The target was the archaeal signal recognition particle 19 kDa protein.

Target sequence (residues cited without a prefix): MKDYEHHIIWLDYFNKNLSKGKGRRINKSKAVFDPSMDELVEAARLAGYEPKDVNDNARYPRRSYTRSGYIMVEKKEGINKSTVLNRIAEALLQIRSRRGK

Starting antibody Fv (heavy chain H: and light chain L:, each numbered sequentially): VH: EVQLVQSGAEVKKPGASVKVSCKASGYNFKSSSIHWVRQAPGQGLEWIGGIYLFLDLTVYRRKFQGRVTMTADTSTSTVYMELSSLRSEDTAVYYCARQSTGPAFGVWGQGTLVTVSS VL: DVQVTQSPSSLSASVGDRVTITCRSSQSLNDGFNFSFLSWYLHKPGKAPQLLIYEVSTRASGVPDRFSGSGSGTDFTLTISSLQPEDFATYYCMQFNGFLATFGQGTKVEIK

Modelled complex:
């Protein structure tokens, strides 16, 4: 469902195994291998975004394959989607580092 | 409405420990982090550490490492901060605060005065 | 450890004055972790601190529009465009660096 008040944040955006053509949206150096929906939710919270409408069985619009969940986070005035993605990516790296992954 | 309610004032002797509670309400307790900040008389705000419930993780300022322990009781939605080996310079008002959007402290407890006197 | 320094340490002002407080970090907010997380707080004796600005420039809910934040890199500013009687307080900036928070030393705004 489209929602002009939320960003849709796909799990595939952060997957180091994917090229940008197949769904990754952040630099490979900031991506992680095969992130989980639980990790995405944790990363969003760590970055200060409360996840809404968590969907862990949706297919990415390009149907690149496999389940790719998403979360929705509220848009904030003056903060674009790219900034939100980079904050979540950094949080995901920090979570992985603390867990030895 | 998000609220944080802290335990009452404490008076302790040097070398003792103190455990301050922070009862949370009005949100999903496990979805956020709780942080502790103190202010000694005539001093500024000083961050002590935080407990990240959604990560099962605690992080402490190096200065307090080894003297502070933060825990939570999810059945009562309460976070605790215990500070041991108390010194007179630990006399302060201790606040709990909830991390909100944009990693900032949006909701604060009312504060707990801890007095350490010989 | 990140050092966060405020200037001035205190100032005297009258109702209606424009007040500017600066906050300087010893490290750029873009070093290592995503550090666009600078916030400003108001603190009065006997009261809990109150969040004013988060993410450098975003006003918290219920905060009057006379409060504004700006800055980038290592230098940040809180501006009160027209000081009101309730604005006499101590102001703190805070940098959130990954899992760690660091407050500035504070700026006391006093009535002239």
């Amino acid at each position: 469902m489209k929602d002009y008040e939320h960003h849709i944040i796909w799990l595939d955006y952060f997957n180091k195994n994917l090229s940008k053509g197949k769904g990754r949206r952040i630099n490979k150096s900031k991506a992680v291998f095969d992130p989980s929906m639980d990790e995405l939710v944790e990363a969003a919270r760590l970055a200060g975004y409360e996840p809404k409408d968590v969907n862990d069985n949706a297919r990415y619009p390009r149907r690149s394959y496999t389940r790719s969940g998403y979360i929705m986070v509220e848009k904030k005035e003056g903060i674009n989607k790219s900034t939100v993605l980079n904050r979540i990516a950094e949080a995901l790296l920090q979570i992985r580092s603390r867990r030895g992954k | 409405e998000v609220q944080l309610v802290q335990s009452g004032a404490e008076v302790k002797k040097p070398g003792a420990s103190v455990k301050v509670s922070c009862k949370a309400s009005g949100y999903n307790f496990k979805s956020s982090s709780i942080h502790w900040v103190r202010q000694a008389p005539g001093q500024g705000l000083e961050w002590i550490g935080g407990i990240y419930l959604f990560l099962d993780l605690t992080v402490y300022r190096r200065k307090f490492q080894g003297r502070v322990t933060m825990t939570a009781d999810t059945s009562t939605s309460t976070v605790y901060m215990e500070l041991s080996s108390l010194r007179s310079e630990d006399t302060a008002v201790y606040y709990c605060a909830r991390q909100s959007t944009g990693p900032a402290f949006g909701v604060w407890g009312q504060g707990t005065l801890v007095t350490v006197s010989s | 450890d990140v050092q966060v320094t405020q200037s001035p340490s205190s100032l005297s002002a009258s109702v209606g004055d424009r007040v500017t407080i600066t906050c300087r970090s010893s490290q750029s907010l873009n070093d290592g972790f995503n550090f666009s997380f600078l916030s400003w707080y108001l603190h009065k004796p006997g009261k809990a601190p109150q969040l004013l600005i988060y993410e450098v420039s975003t006003r918290a809910s219920g905060v009057p529009d006379r409060f504004s934040g700006s800055g980038s890199g290592t230098d940040f500013t809180l501006t009160i465009s027209s000081l009101q009687p309730e604005d006499f307080a101590t102001y703190y900036c805070m940098q959130f660096n990954g899992f760690l928070a660091t407050f500035g030393q504070g700026t006391k705004v006093e009535i002239k």

Binding was never measured; all structures and outcomes here were computed predictions.

The first trial combined L:F37->R and L:E55->R. L:F37 had rested against R87, while L:E55 had touched I79 and formed a salt bridge with R87. Under these replacements, predicted affinity went down, and the starting design remained the parent, the best design so far. No reliable pose emerged, but two new positive charges beside R87 probably brought repulsion.

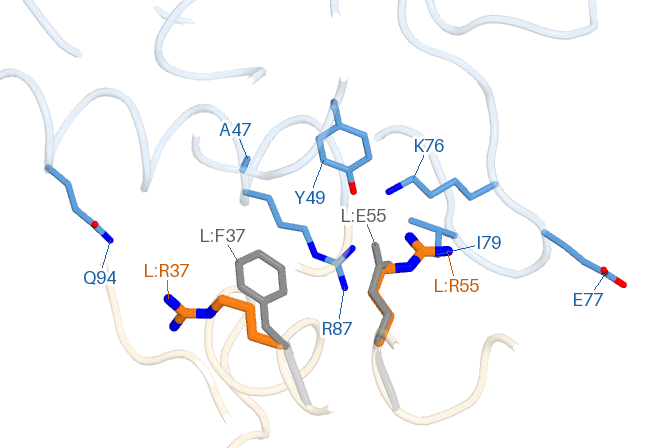
L:F37->R and L:E55->R on the parent's pose near K76, I79 and R87, with old side chains gray, new ones orange and target residues blue. Throughout, dashed lines are the polar contacts of just the one model drawn; the text follows the consensus of the predictions, so the two can differ.

The second trial paired H:F54->L with H:S100->D. The phenylalanine had packed against E42, R45 and L46, and the serine had grazed G48. The outcome was a large predicted gain in binding, and this variant became the parent. The pose shifted: H:L54 lay against D38 and V41, H:Y52 reached E42, H:L55 reached D38, and H:S31 exchanged packing on R45 for a backbone hydrogen bond. H:T101 and H:P103 left K76 and A47, and H:D100 made no lasting contact. The smaller leucine may have let the loop settle against the helix, although neither replacement was tried alone.

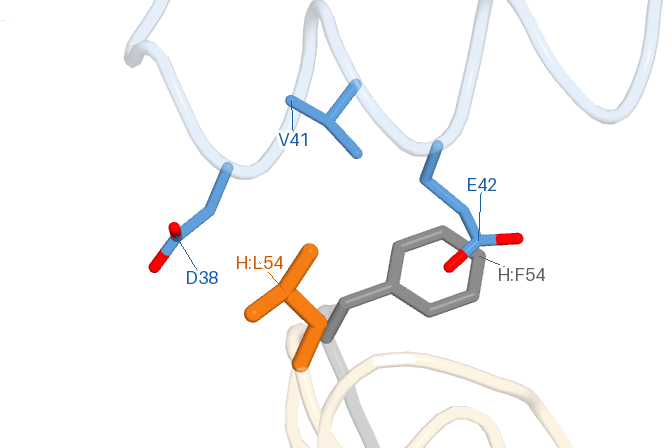
H:F54->L near D38, V41 and E42, with the earlier binder laid onto the new pose.

H:L55->S shortened a side chain that had touched D38, E39, E42, I95 and R99. When the binder took on this replacement, the result was a predicted loss of binding. Serine hydrogen-bonded to E42, still touched I95 and kept the backbone hydrogen bond to R99, but no longer packed against D38, E39 or R99. The new polar bond apparently could not repay the lost coverage.

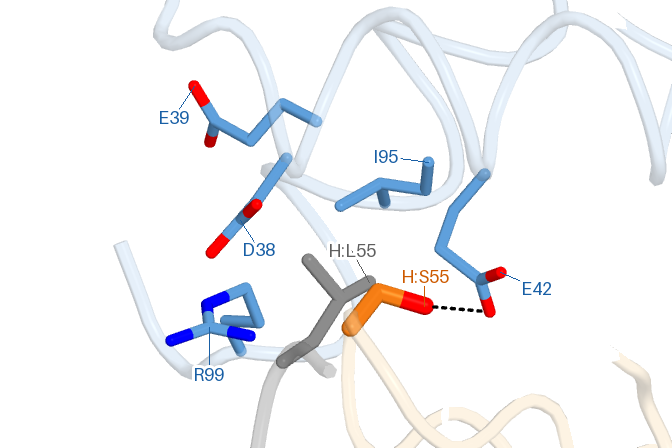
H:L55->S among D38, E39, E42, I95 and R99.

H:Y52->W and H:G102->Q came next. The tyrosine had lain against E42 and L46, whereas the glycine had no regular partner. In the prediction, the variant came out about level with the parent, which was retained. Tryptophan only brushed E42, and glutamine found no partner. Gains elsewhere, including H:T101 against E50, may have offset losses such as H:L55 against D38.

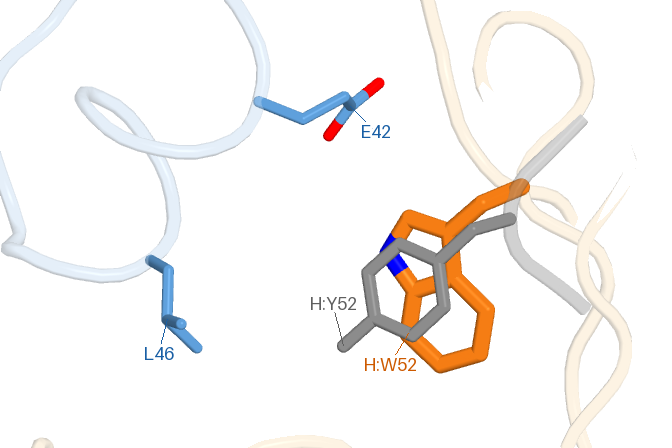
H:Y52->W beside E42 and L46.

The fifth trial joined H:S31->Y to H:L55->K. The serine had made a backbone hydrogen bond to R45, and the leucine had spanned D38, E39, E42, I95 and R99. Under this pair, computed affinity fell steeply. The complex could not be placed with confidence. Lysine may have been a poor substitute for leucine's branched, nonpolar surface, but the bulky tyrosine could also have contributed.

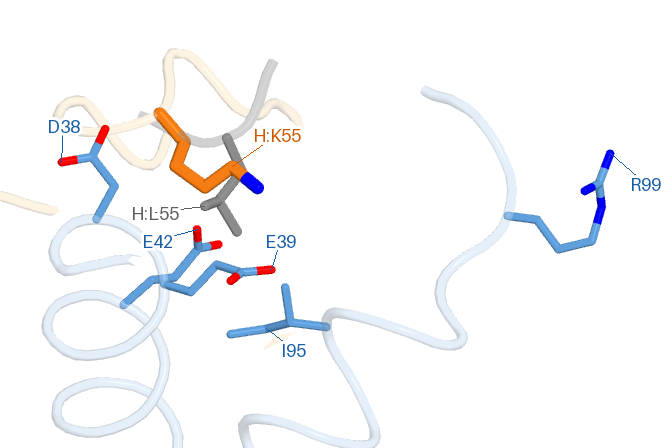
H:L55->K with D38, E39, E42, I95 and R99.

H:L54->N was tried with H:G102->N. The leucine had covered D38 and V41, while the glycine had made no persistent contact. The modelled outcome was a large loss of binding. Without a dependable pose the cause remained uncertain, though a polar amide would plausibly suit the methyl groups of V41 less well than leucine did.

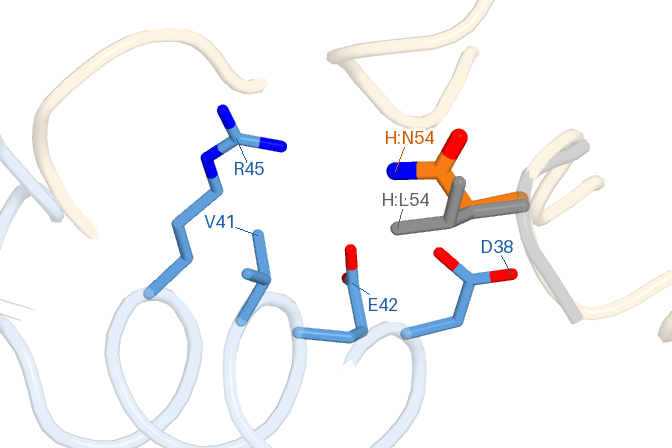
H:L54->N near D38, V41, E42 and R45.

L:F99->Y added a hydroxyl to a ring that had sat among L46, Q94, I95 and R98. Once the binder carried it, the result was much weaker predicted binding. Tyrosine kept the same neighbours, and only the contact of L:F33 with K30 disappeared, so the contacts explained little. One possibility was the cost of burying a hydroxyl without a hydrogen-bond partner.

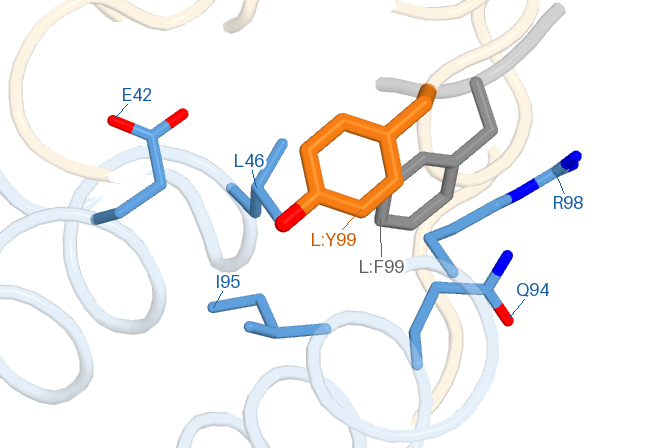
L:F99->Y among E42, L46, Q94, I95 and R98.

The eighth trial enlarged two small residues through H:S33->R and L:G98->I. The serine had lacked a stable contact, and the glycine had scarcely reached L46. This variant was predicted to come out ahead of the parent, and took its place. H:R33 packed along E42 and R45, forming a salt bridge with the former despite the like charge of the latter. L:I98 met L46 and Q94, and H:P103 and L:F96 also closed on L46. Filling unused space probably helped, though the credit could not be divided.

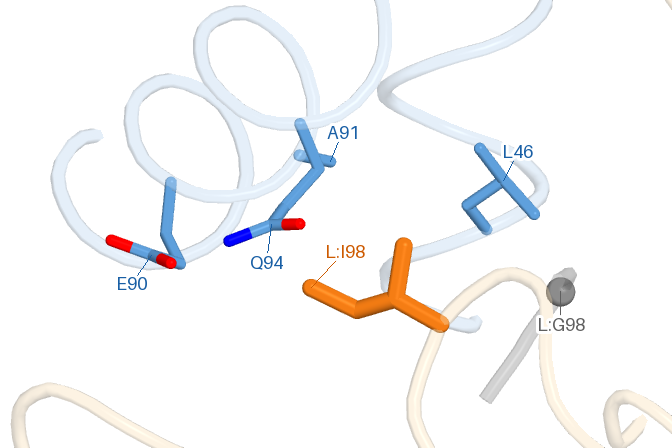
L:G98->I beside L46, E90, A91 and Q94.

L:L100->E put a charge where leucine had lightly touched R98. Under this replacement, expected affinity declined. Glutamate formed a salt bridge with R98, but H:P103 and L:F96 withdrew from L46, and H:L55 lost its packing against R99. The ion pair seemed to be worth less than the packing it disturbed.

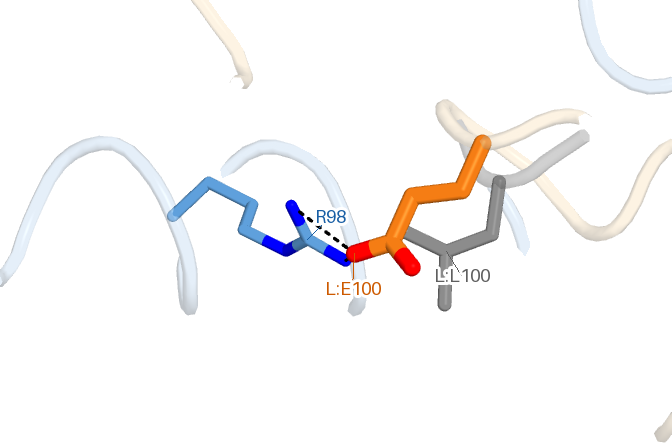
L:L100->E next to R98.

H:L55->K was then tried alone, again removing the leucine that lay across D38, E39, E42, I95 and R99. The outcome was a severe loss of predicted binding. No trustworthy pose was obtained. Together with the serine variant, this suggested that the site favored nonpolar bulk despite its acidic rim; lysine may also have been repelled by R99.

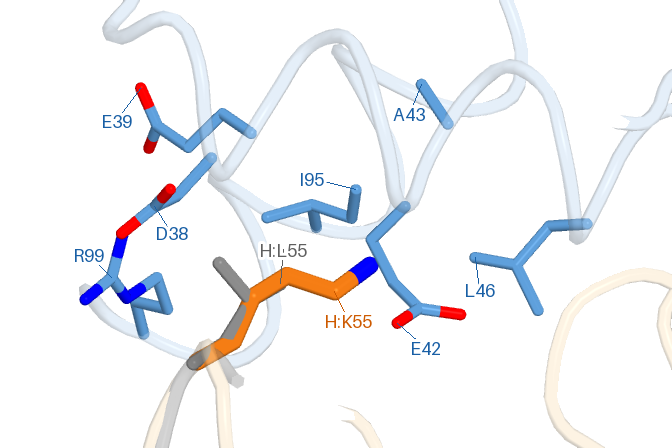
H:L55->K on the parent's pose, near D38, E39, E42, I95 and R99.

The eleventh trial combined H:R33->K and L:F35->I. The arginine had engaged E42 and R45, and the phenylalanine had covered A47, R87 and E90. When the binder took on both, the result was far poorer computed binding. Lysine kept the E42 salt bridge but stopped packing against R45, while remaining near its charge. Isoleucine retained the ring's partners. H:L54 also lost V41, and H:L55 lost D38 and R99, so looser packing was a likely cause, attributable to either replacement or both.

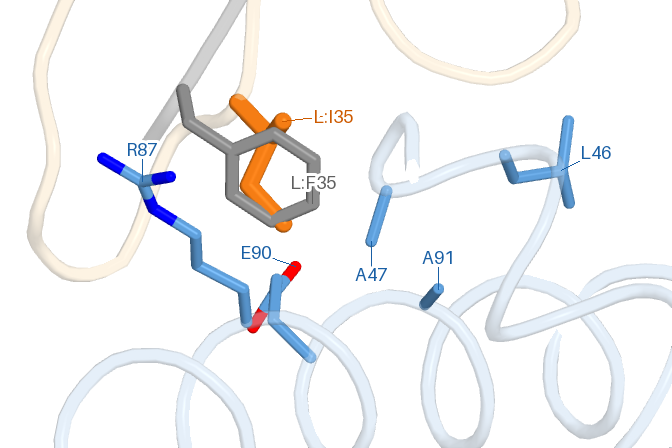
L:F35->I among L46, A47, R87, E90 and A91.

H:L54->D introduced an acid where leucine had met D38 and V41. In the prediction, it came out far behind the parent. Aspartate only skimmed E42, and H:R33 lost both its packing and its salt bridge there. Repulsion from D38 and E42 was plausible, although the earlier trial with neutral asparagine hinted that losing nonpolar surface mattered too.

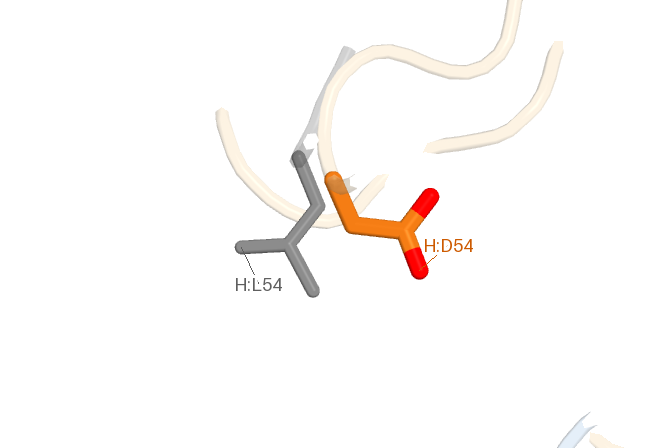
H:L54->D, with the parent laid onto the variant's pose.

H:T101->V exchanged a hydroxyl for a methyl group on a residue in marginal contact with E50. Under this replacement, predicted affinity held roughly steady, and the parent was kept. Valine had no consistent partner, while H:P103 gained a contact with G48. The position appeared to contribute little with either side chain.

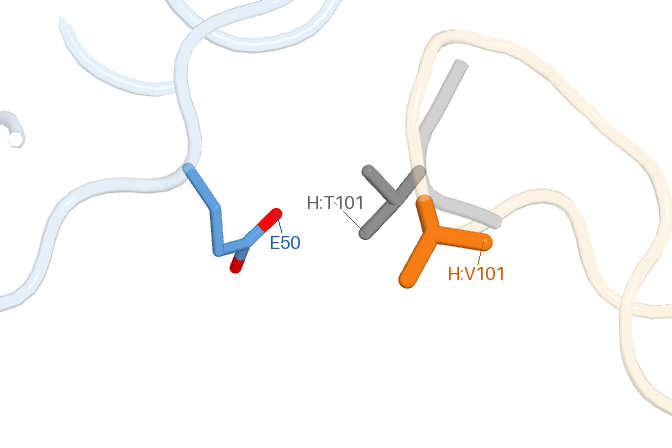
H:T101->V near E50.

L:F35->E was paired with L:F96->Y. The first ring had rested on A47, R87 and E90, and the second on L46. The computed outcome was a loss of binding. Glutamate formed a salt bridge with R87 but gave up A47 and E90; tyrosine hardly reached L46, and H:P103 lost that contact. H:T101 gained a hydrogen bond to E50, yet the new polar interactions seemingly failed to make up for lost packing.

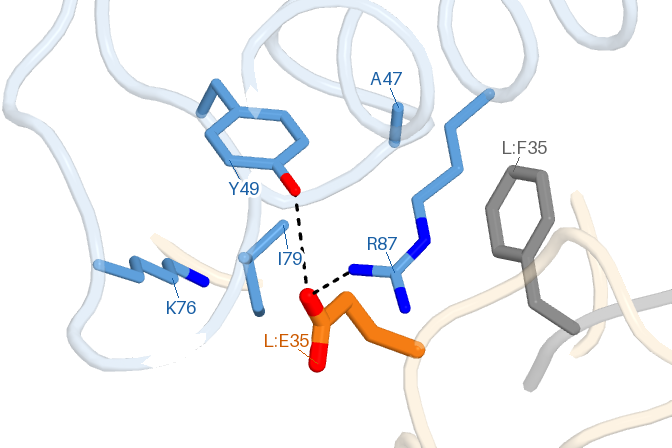
L:F35->E near A47, K76, I79 and R87, with the parent laid onto the variant's pose.

The fifteenth trial brought together H:N28->T and H:R33->I. The asparagine had no settled contact, whereas the arginine had packed against E42 and R45 and paired with the charge of E42. With both in the binder, the result was no real change in predicted binding, and the parent stayed. Threonine found no partner, and isoleucine still packed against E42 and R45. That shared packing, which lysine had partly lost, therefore seemed more important than the salt bridge.

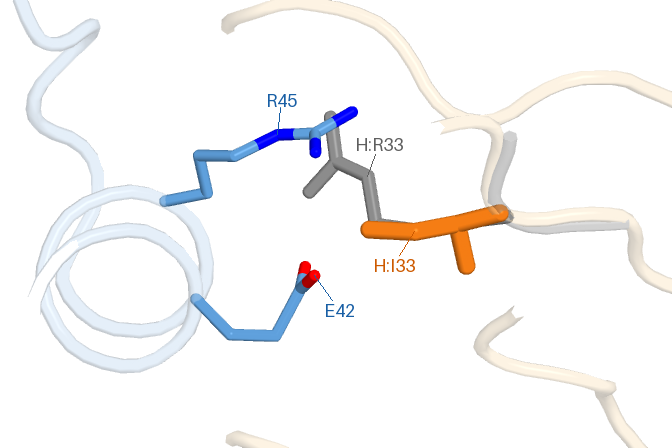
H:R33->I beside E42 and R45.

H:Q99->L replaced a glutamine that had no sustained target contact in the parent. The variant was predicted to come out ahead, and the replacement was kept. Leucine made no sustained contact either, so the contacts did not explain the gain; better support of the heavy chain's third binding loop was one possibility.

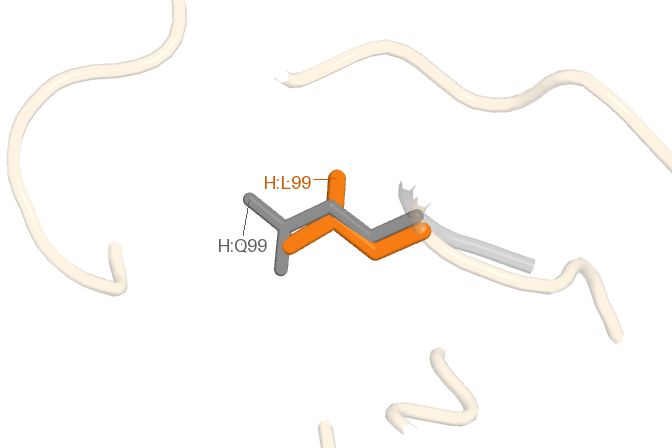
H:Q99->L, with no target residue close enough to be drawn.

This last variant was the best overall, with far better predicted binding than the start. It carried H:S33->R, H:F54->L, H:Q99->L, H:S100->D and L:G98->I.

Final sequence: VH: EVQLVQSGAEVKKPGASVKVSCKASGYNFKSSRIHWVRQAPGQGLEWIGGIYLLLDLTVYRRKFQGRVTMTADTSTSTVYMELSSLRSEDTAVYYCARLDTGPAFGVWGQGTLVTVSS VL: DVQVTQSPSSLSASVGDRVTITCRSSQSLNDGFNFSFLSWYLHKPGKAPQLLIYEVSTRASGVPDRFSGSGSGTDFTLTISSLQPEDFATYYCMQFNIFLATFGQGTKVEIK

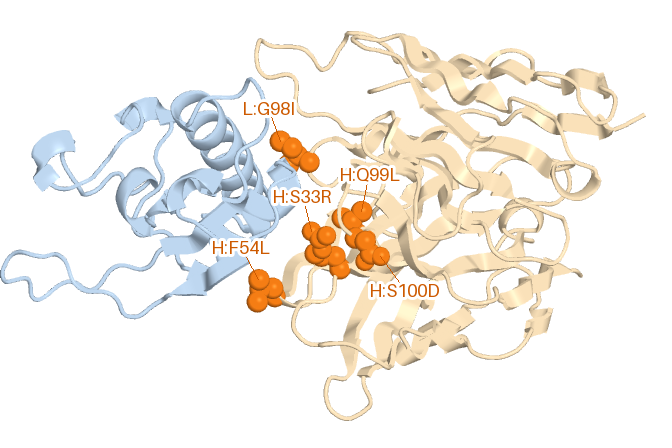
The whole final complex, with the target pale blue, the binder pale orange and side chains that differ from the start as orange spheres.

Overall, the predictions favored close, largely nonpolar packing against two helical stretches of the target, D38 to A47 and N86 to R99. On the heavy chain, they preferred leucine at H:54, against D38 and V41, and at H:55, between the acidic residues and I95. H:33 accepted arginine or isoleucine, both of which packed against E42 and R45, and leucine was favored at H:99 without steady target contact. The target's L46 was surrounded by H:Y52, L:F96, L:I98 and L:F99. Phenylalanine was clearly preferred to tyrosine at L:99, while the evidence for isoleucine at L:98 and phenylalanine at L:35 and L:96 came only from paired replacements.

The predictions disfavored polar or charged side chains at H:54 and H:55, arginines placed together at L:37 and L:55, and salt bridges gained at the expense of packing. Although this face of the target was rich in charged residues, their side chains appeared to serve largely as surfaces to pack against.